Scientist: A leucine on a helix of our target, GTP cyclohydrolase 1, sits where the helices and strand of a 65-residue minibinder meet its surface.

The target sequence is: MEKHQLELIELAIKDTLHVIQKQEGGKLREGLQETPKRYAKAMAHWFSGYGADIADILKVFEDGADNYDQMVVVKDIPIYSHCEHHIAPIFGTATIAYIPNGKIVGLSKLSRLADAFARRLQVQERLTTQIADALQEHLEPLGVGVLIRARHMCMESRGICQQGHHTITTALHGVIKDEPETRAEFMSLAN

The starting binder is: MREFFENLSEDELDDLQALFLAEMMRRMSERGGRRRRRPLVFDDDDVKDPRKFRELVREMEEALR

Predicted structure:
């Protein structure tokens, strides 16, 4: 995010804080005077996924075993995102799996892929599907599995205000979708 | 060897991980048929830390003996 874009966000937040503080009167509290600048920097991080180069993240290593069909699974990938309806936190974990078909990626690339889509205004189902579809497109694997287990601040902090609920979404391709034993193996590892 | 893993860039670590995966898959294919191939399961924390990844490589090499 460029400097002029950060300054636009900073001004918008300053105006927003003035509206919020009107209920208390007077000028912004001293603790809020640097808040617009700090918030703009935070938004640049939280929404950095729009600039991500998915193809570069998923640059493959083609010296993989053409005859090998083992599932590769990375568990407990942190997910930090924001709901597009309220810009409220979505947070939890992802499990990402694929069965190679001659193309593999470094293990840490799966977490970076998840961040690329999570650092956007999101809906959890779309986030899950975008990760799975990117793997399918770039690695051409025999199968893909993505499971996200996350909490939604907008649900916990509004309405009944219940804590501890998780939303589970899945996106599957290929043999992980279509073969019952393979699907069950993925679901068991993801939970 | 410890200093080698600790000084890797992210791209170098990713390349080593891909080479490790390819070698592990090759060895597992040589040991048995398709139905005996178990998933290769990793925790995200373990793959991001070069020292933990080195220990993981050693453990999996021992398991494939």
């Amino acid at each position: 995010m460029e400097k002029h874009q950060l300054e636009l966000i900073e001004l918008a937040i300053k105006d927003t804080l003035h509206v919020i503080q009107k209920q208390e009167g007077g000028k912004l509290r001293e603790g809020l005077q640097e808040t617009p600048k700090r918030y703009a920097k935070a938004m640049a991080h939280w929404f950095s996924g729009y600039g991500a180069d998915i193809a570069d993240i998923l640059k493959v290593f083609e010296d993989g075993a053409d005859n090998y069909d083992q599932m590769v699974v990375v568990k407990d990938i942190p997910i930090y995102s924001h709901c597009e309806h309220h810009i409220a936190p979505i947070f939890g974990t992802a499990t990402i799996a694929y069965i190679p078909n001659g193309k593999i990626v470094g293990l840490s690339k799966l977490s970076r892929l998840a961040d690329a889509f999570a650092r956007r205004l999101q809906v959890q189902e779309r986030l899950t599907t975008q990760i799975a579809d990117a793997l399918q497109e770039h690695l051409e694997p025999l199968g893909v599995g993505v499971l996200i287990r996350a909490r939604h601040m907008c649900m916990e902090s509004r309405g009944i205000c219940q804590q501890g609920h998780h939303t589970i979404t899945t996106a599957l391709h290929g043999v992980i979708k279509d073969e019952p034993e393979t699907r069950a193996e993925f679901m068991s590892l993801a939970n | 060897m410890r200093e080698f893993f600790e000084n890797l860039s992210e791209d170098e670590l990713d390349d080593l991980q891909a080479l490790f995966l390819a070698e592990m898959m090759r060895r597992m294919s040589e040991r048995g048929g398709r139905r005996r191939r178990r998933p290769l399961v990793f925790d995200d924390d373990d793959v991001k830390d070069p020292r933990k990844f080195r220990e993981l490589v050693r453990e999996m090499e021992e398991a494939l003996r």

How do they fit together?

Colleague: That leucine is the target's L107. The binder's second helix runs past it, over target F61 and I104, while binder residues L40 to F42 pair with the target's backbone from M71 to K75. All structures and outcomes here are computed, not measured, so real binding may differ. Each trial edits the baseline, meaning the best binder so far.

Scientist: What happens with A18K/R34Q/R37S/L40I?

Colleague: Predicted binding is about unchanged, and the starting design remains the baseline. Binder K18 still lies against target F61 and adds a hydrogen bond to the backbone of target K59, while S37 gives up the salt bridge to target D69. The binder's I40 preserves the strand pairing, and position 34 has no lasting contact either way. Gains and losses may cancel.

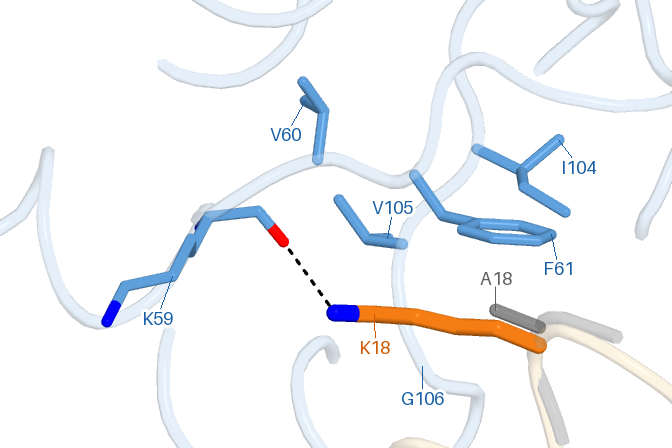
Binder edit A18K, with the old side chain gray, the new one orange, and target residues including K59, F61 and G106 blue. Only one of the repeated predictions is pictured each time, with dashes for its possible hydrogen bonds; the text follows the consensus of the predictions, so the two can differ.

Scientist: And R34G/R37A, in the binder's loop?

Colleague: The pair is predicted to be tolerated, but is not kept. Binder A37 rests against target Y68 instead of reaching D69 and Q70. That suggests the salt bridge to D69 is dispensable in this design.

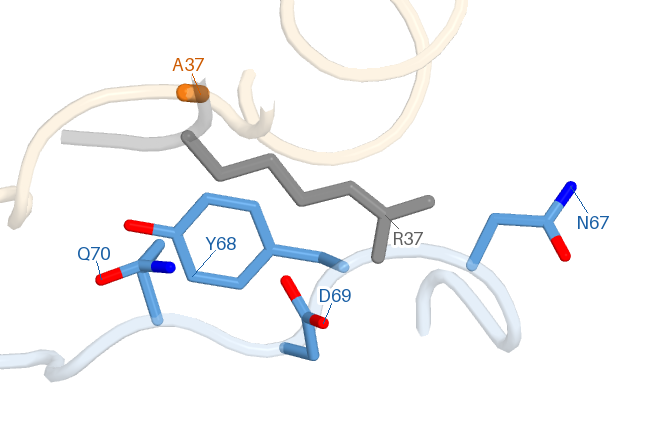
R37A beside target Y68, D69 and Q70.

Scientist: What about M25Y, on the second helix?

Colleague: It underperforms in silico. Binder M25 sits against target Y68 and P100. Tyrosine retains both, reaches target Q70, V72 and I104, and hydrogen bonds to the Q70 backbone. Those added contacts don't explain the decline, though a flexible methionine may fit more comfortably than a rigid ring.

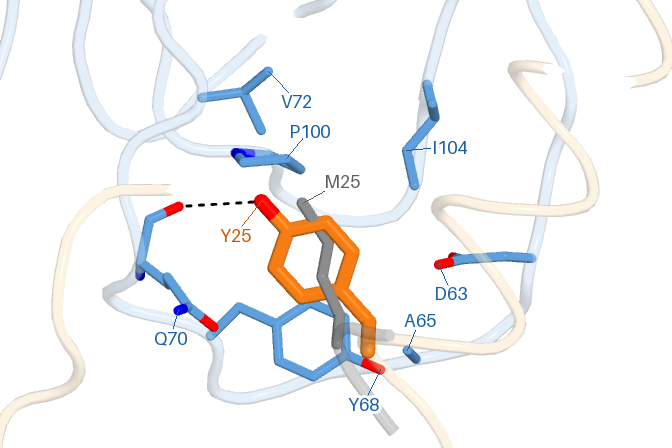
M25Y among target Y68, Q70, V72, P100 and I104.

Scientist: How does M28T/D43E fare?

Colleague: Predicted affinity is about the same, so the baseline stands. The shorter T28 on the binder only grazes target Q70, where methionine made fuller contact. Binder E43, like the aspartate before it, leaves a negative charge beside target D76.

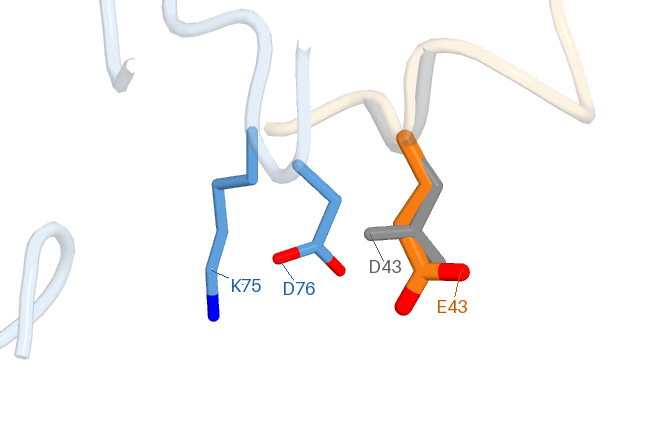
D43E near target K75 and D76.

Scientist: What comes of D14Q/M25K/R37F/D44R?

Colleague: Predicted binding is greatly reduced, and the binder cannot be placed reliably. In the baseline, binder D14 and R37 form salt bridges with target R112 and D69, while M25 and D44 touch target P100 and I77, respectively. Putting lysine in the methionine's hydrophobic surroundings could be costly, but this trial doesn't separate the edits.

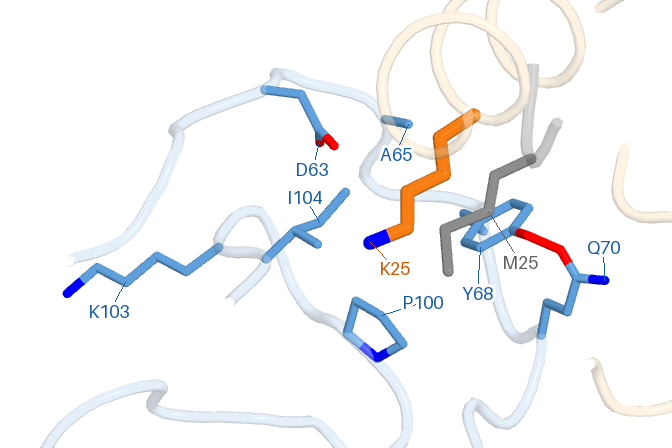
M25K with target Y68, P100 and I104.

Scientist: And A18M/L21M/R34Y/L40Y?

Colleague: That design is predicted to bind far worse, with no trustworthy arrangement to inspect. Binder A18 and L21 normally fit against the target's hydrophobic F61, V72 and I104, and binder L40 belongs to the paired strand. Longer or bulkier side chains might crowd these surfaces.

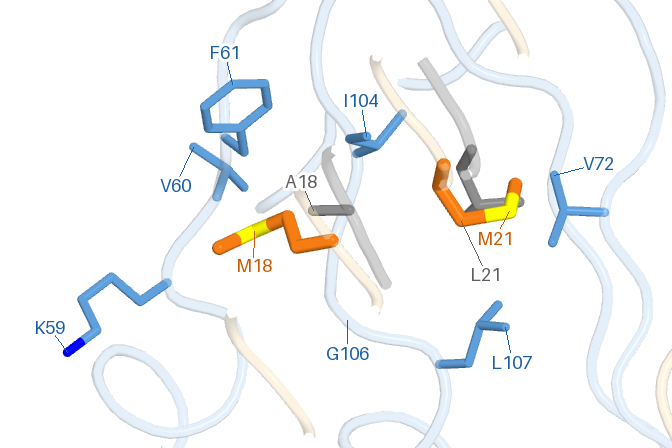
A18M/L21M facing target F61, V72, I104 and L107.

Scientist: What does Q17N do?

Colleague: It is predicted to be advantageous and becomes the baseline. Binder Q17, on the second helix, hydrogen bonds to the backbone of target L107 and S108. Asparagine, one carbon shorter, nestles against target G106 and L107 and bonds to both the backbone and side chain of S108. The shorter amide seems to suit the start of this target helix, where backbone groups are available as partners. Binder S29 and L40 also gain hydrogen bonds to target Y68.

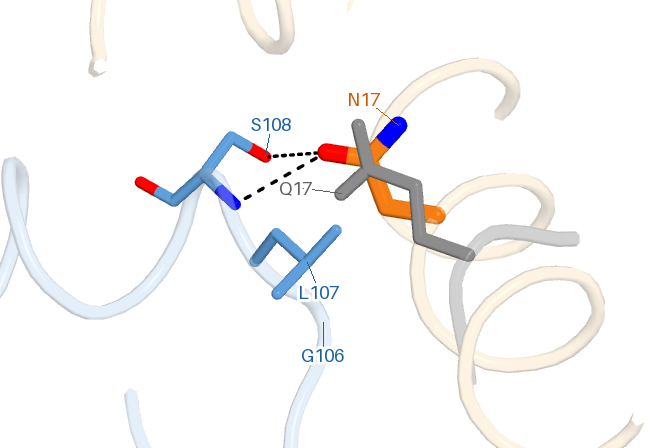
Q17N beside target G106, L107 and S108.

Scientist: What is the result for F42L/K48N?

Colleague: Predicted affinity is much lower. Binder L42 keeps the strand pairing and the contact with target L107, and N48 still hydrogen bonds to target S111. The visible losses lie elsewhere: binder N17 lets go of target S108, and binder D11 loses a salt bridge to target R112. The edits may shift how the second helix sits.

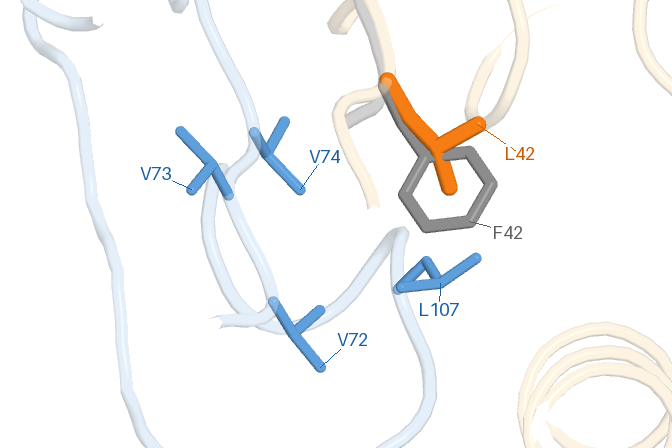
F42L with target V72, V73, V74 and L107.

Scientist: How about F20Y/A22Q/F42I/D44E?

Colleague: These edits are predicted to be very damaging, and no dependable complex emerges. In the baseline, binder F20 and A22 only brush the target, while F42 and D44 bond to its backbone and touch its L107 and I77, respectively. Disturbing that strand region is one possible cause.

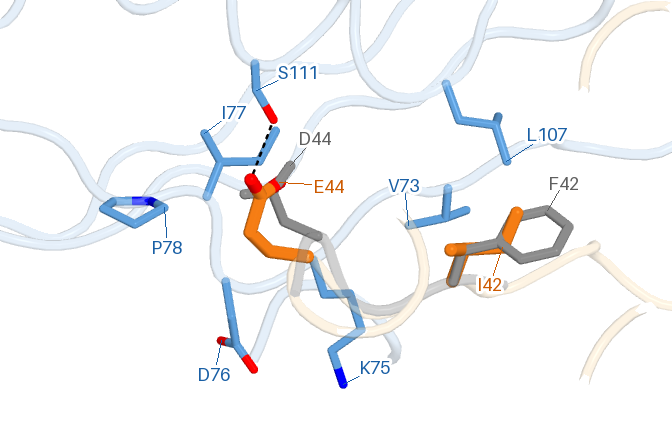
F42I/D44E near target V73, K75, I77 and L107.

Scientist: And A18Q/F42W?

Colleague: It underperforms badly in silico, leaving the binder's position uncertain. Binder A18 lies against target F61, and binder F42 against target L107. Both replacements are larger, so either might overfill its space.

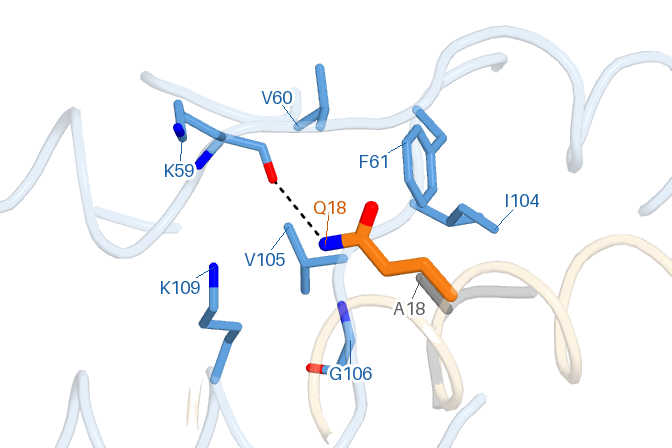
A18Q beside target F61, I104 and G106.

Scientist: What happens with D11R/N17E/L40F/V41I?

Colleague: Predicted binding is sharply reduced. Binder R11 loses the salt bridge to target R112, whose charge it now shares, although binder E17 still hydrogen bonds to target S108. On the binder's strand, F40 trades target Y68 for Q70, and I41 loses its side-chain contact with target V73. Both the charge reversal and the altered packing could contribute.

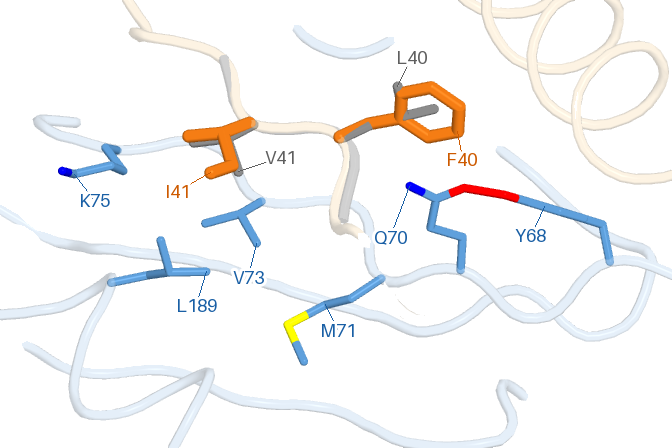
L40F/V41I with target Y68, Q70, V73, K75 and L189.

Scientist: What about A22I/K48L?

Colleague: Predicted affinity is far lower, and the new contacts cannot be read with confidence. Binder A22 skims target D63, G64 and I104, where a branched side chain may lack room. Leucine also cannot make the side-chain hydrogen bond that binder K48 offers target S111. Either could matter.

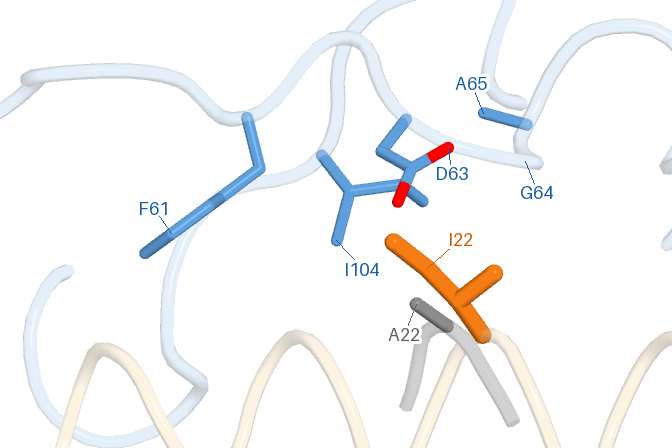
A22I near target D63, G64 and I104.

Scientist: And F42L alone?

Colleague: It is predicted to bind far worse, so this edit is enough for a large loss without K48N. Binder L42 again keeps its backbone bonds and touches target L107, but binder N17 loses its hold on target G106 and S108. I infer that the phenyl ring fills the space beside L107 in a way that helps seat the neighboring binder helix.

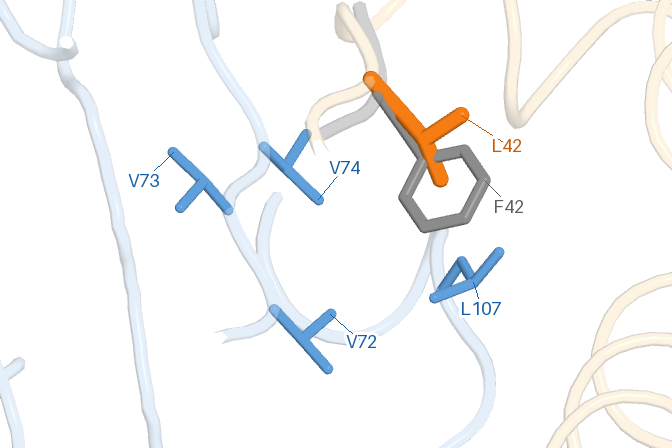
F42L beside target V72 to V74 and L107.

Scientist: How does R37A/D44A/K48N/E59R turn out?

Colleague: It outperforms the baseline in silico, and all four edits carry forward. Binder A44 keeps the backbone bond to target K75 and the contact with I77, while N48 keeps the hydrogen bond to target S111. Binder position 37 makes only glancing contact before and after, and 59 makes nothing lasting. The contacts don't explain the gain, though removing an acid near target D76 might ease repulsion.

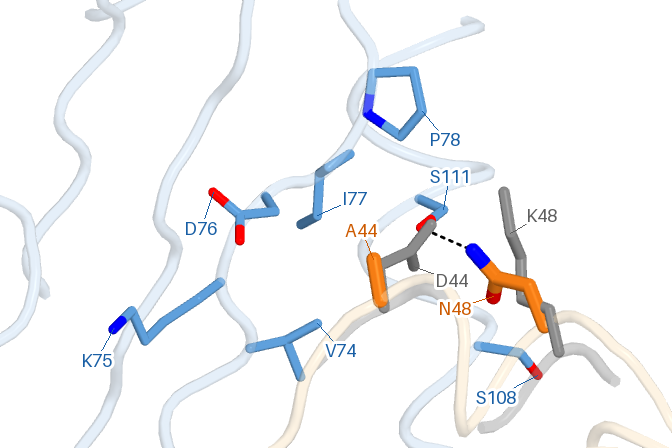
D44A/K48N with target K75, D76, I77 and S111.

Scientist: What does N17F/L40F/V41Y/D43E do?

Colleague: The combination is predicted to be damaging. Binder F17 touches target L107, but its ring cannot replace the hydrogen bond to the S108 backbone. Binder F40 again leaves target Y68, while Y41 and E43 keep their predecessors' neighbors. Binder D14 also loses its salt bridge to target R112. Added aromatic surface apparently fails to make up for the losses.

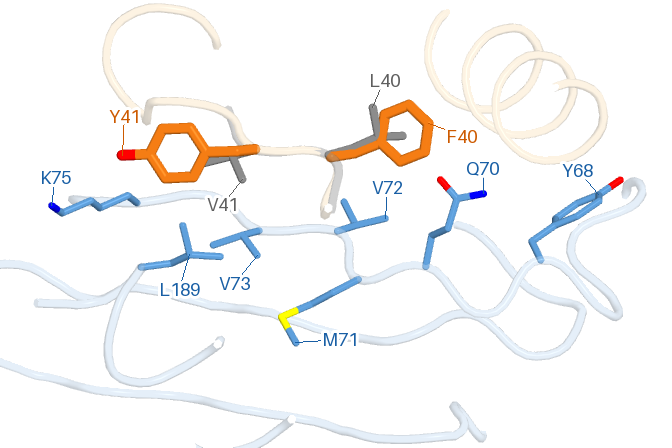
L40F/V41Y among target Y68, Q70, V72, V73 and L189.

Scientist: And D14A/A37R?

Colleague: Predicted binding is improved, making this the baseline. Binder A14 stays against target K109 but gives up its polar links to S108 and R112. The restored binder R37 forms a salt bridge with target D69 and a backbone hydrogen bond with Q70. The gain could come from that loop contact, from alanine's preference for helices, or from both.

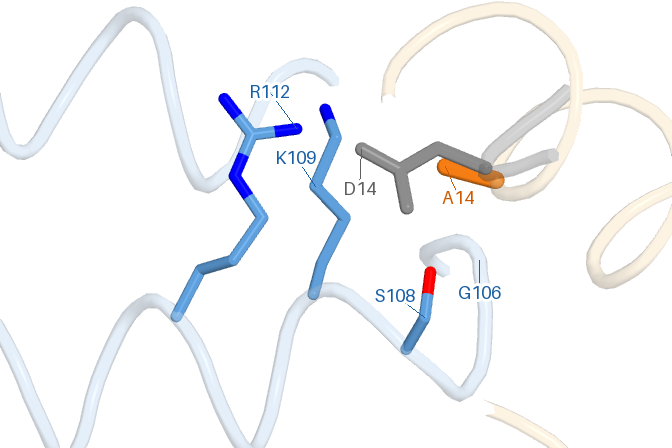
D14A beside target S108, K109 and R112.

Scientist: What about R36K?

Colleague: It is predicted to be tolerated, with no clear gain, and is not adopted. Neither side chain at this binder loop position settles on the target. Neighboring R37 loses its backbone bond to target Q70, apparently at little cost.

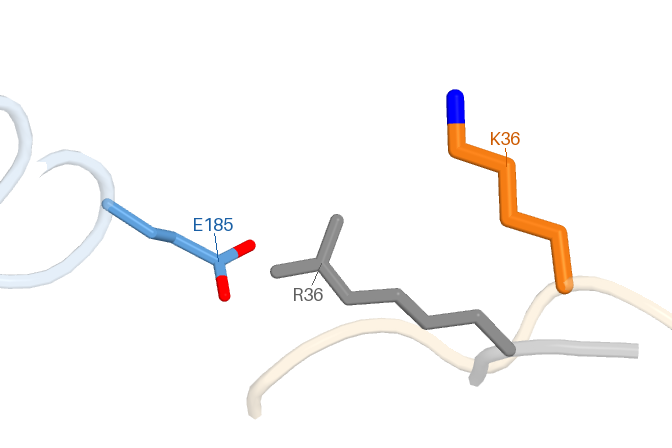
R36K with target E185.

Scientist: How does E10Q/D11L/A14P/S29M fare?

Colleague: Predicted affinity is lower. Binder Q10 and L11 both lose the salt bridges to target R112. Binder P14 still touches target K109, and M29 adds target Y68 to its contact with N67. The lost charge pairing and proline's tendency to distort helices are both plausible causes.

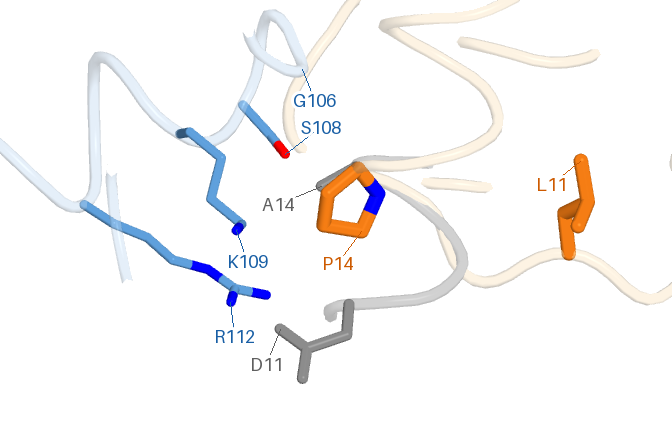
D11L/A14P near target S108, K109 and R112.

Scientist: Which design is best overall?

Colleague: The one carrying D14A/Q17N/D44A/K48N/E59R, with position 37 back at its original arginine. It is predicted to bind far better than the start, and its interface is modelled with confidence.

Its sequence is: MREFFENLSEDELADLNALFLAEMMRRMSERGGRRRRRPLVFDADDVNDPRKFRELVRRMEEALR

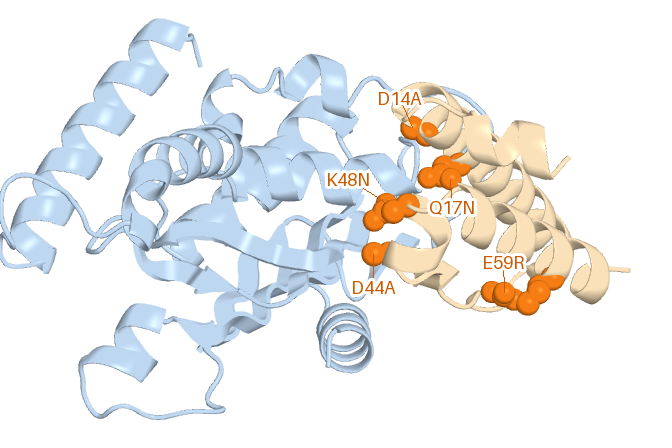
The final complex, with the target pale blue, the binder pale orange, and side chains that differ from the start as orange spheres.

Scientist: So what does this target want from a binder?

Colleague: The predictions favor a strand paired with target M71, V73 and K75, beside a helix covering target F61, I104 and L107. Single edits give the clearest preferences on the binder: phenylalanine over leucine at 42, against target L107; asparagine over glutamine at 17, bonding to target S108; and methionine over tyrosine at 25, by target Y68 and P100.

The evidence from combined edits is less certain. It favors small residues at binder positions 14, 18, 22 and 44, aliphatic ones at 21, 40 and 41, acids at 10 and 11 facing target R112, and a hydrogen-bonding side chain at 48 for target S111. Binder loop positions 34 and 36 accept changes, and R37 can pair with target D69 but appears replaceable.

The predictions argue against resizing binder F42, adding bulk across the helix's contact face, or removing its acids near target R112 while introducing proline. Extra contacts alone are a poor guide here, since a side chain can touch more of the target and still lower predicted affinity.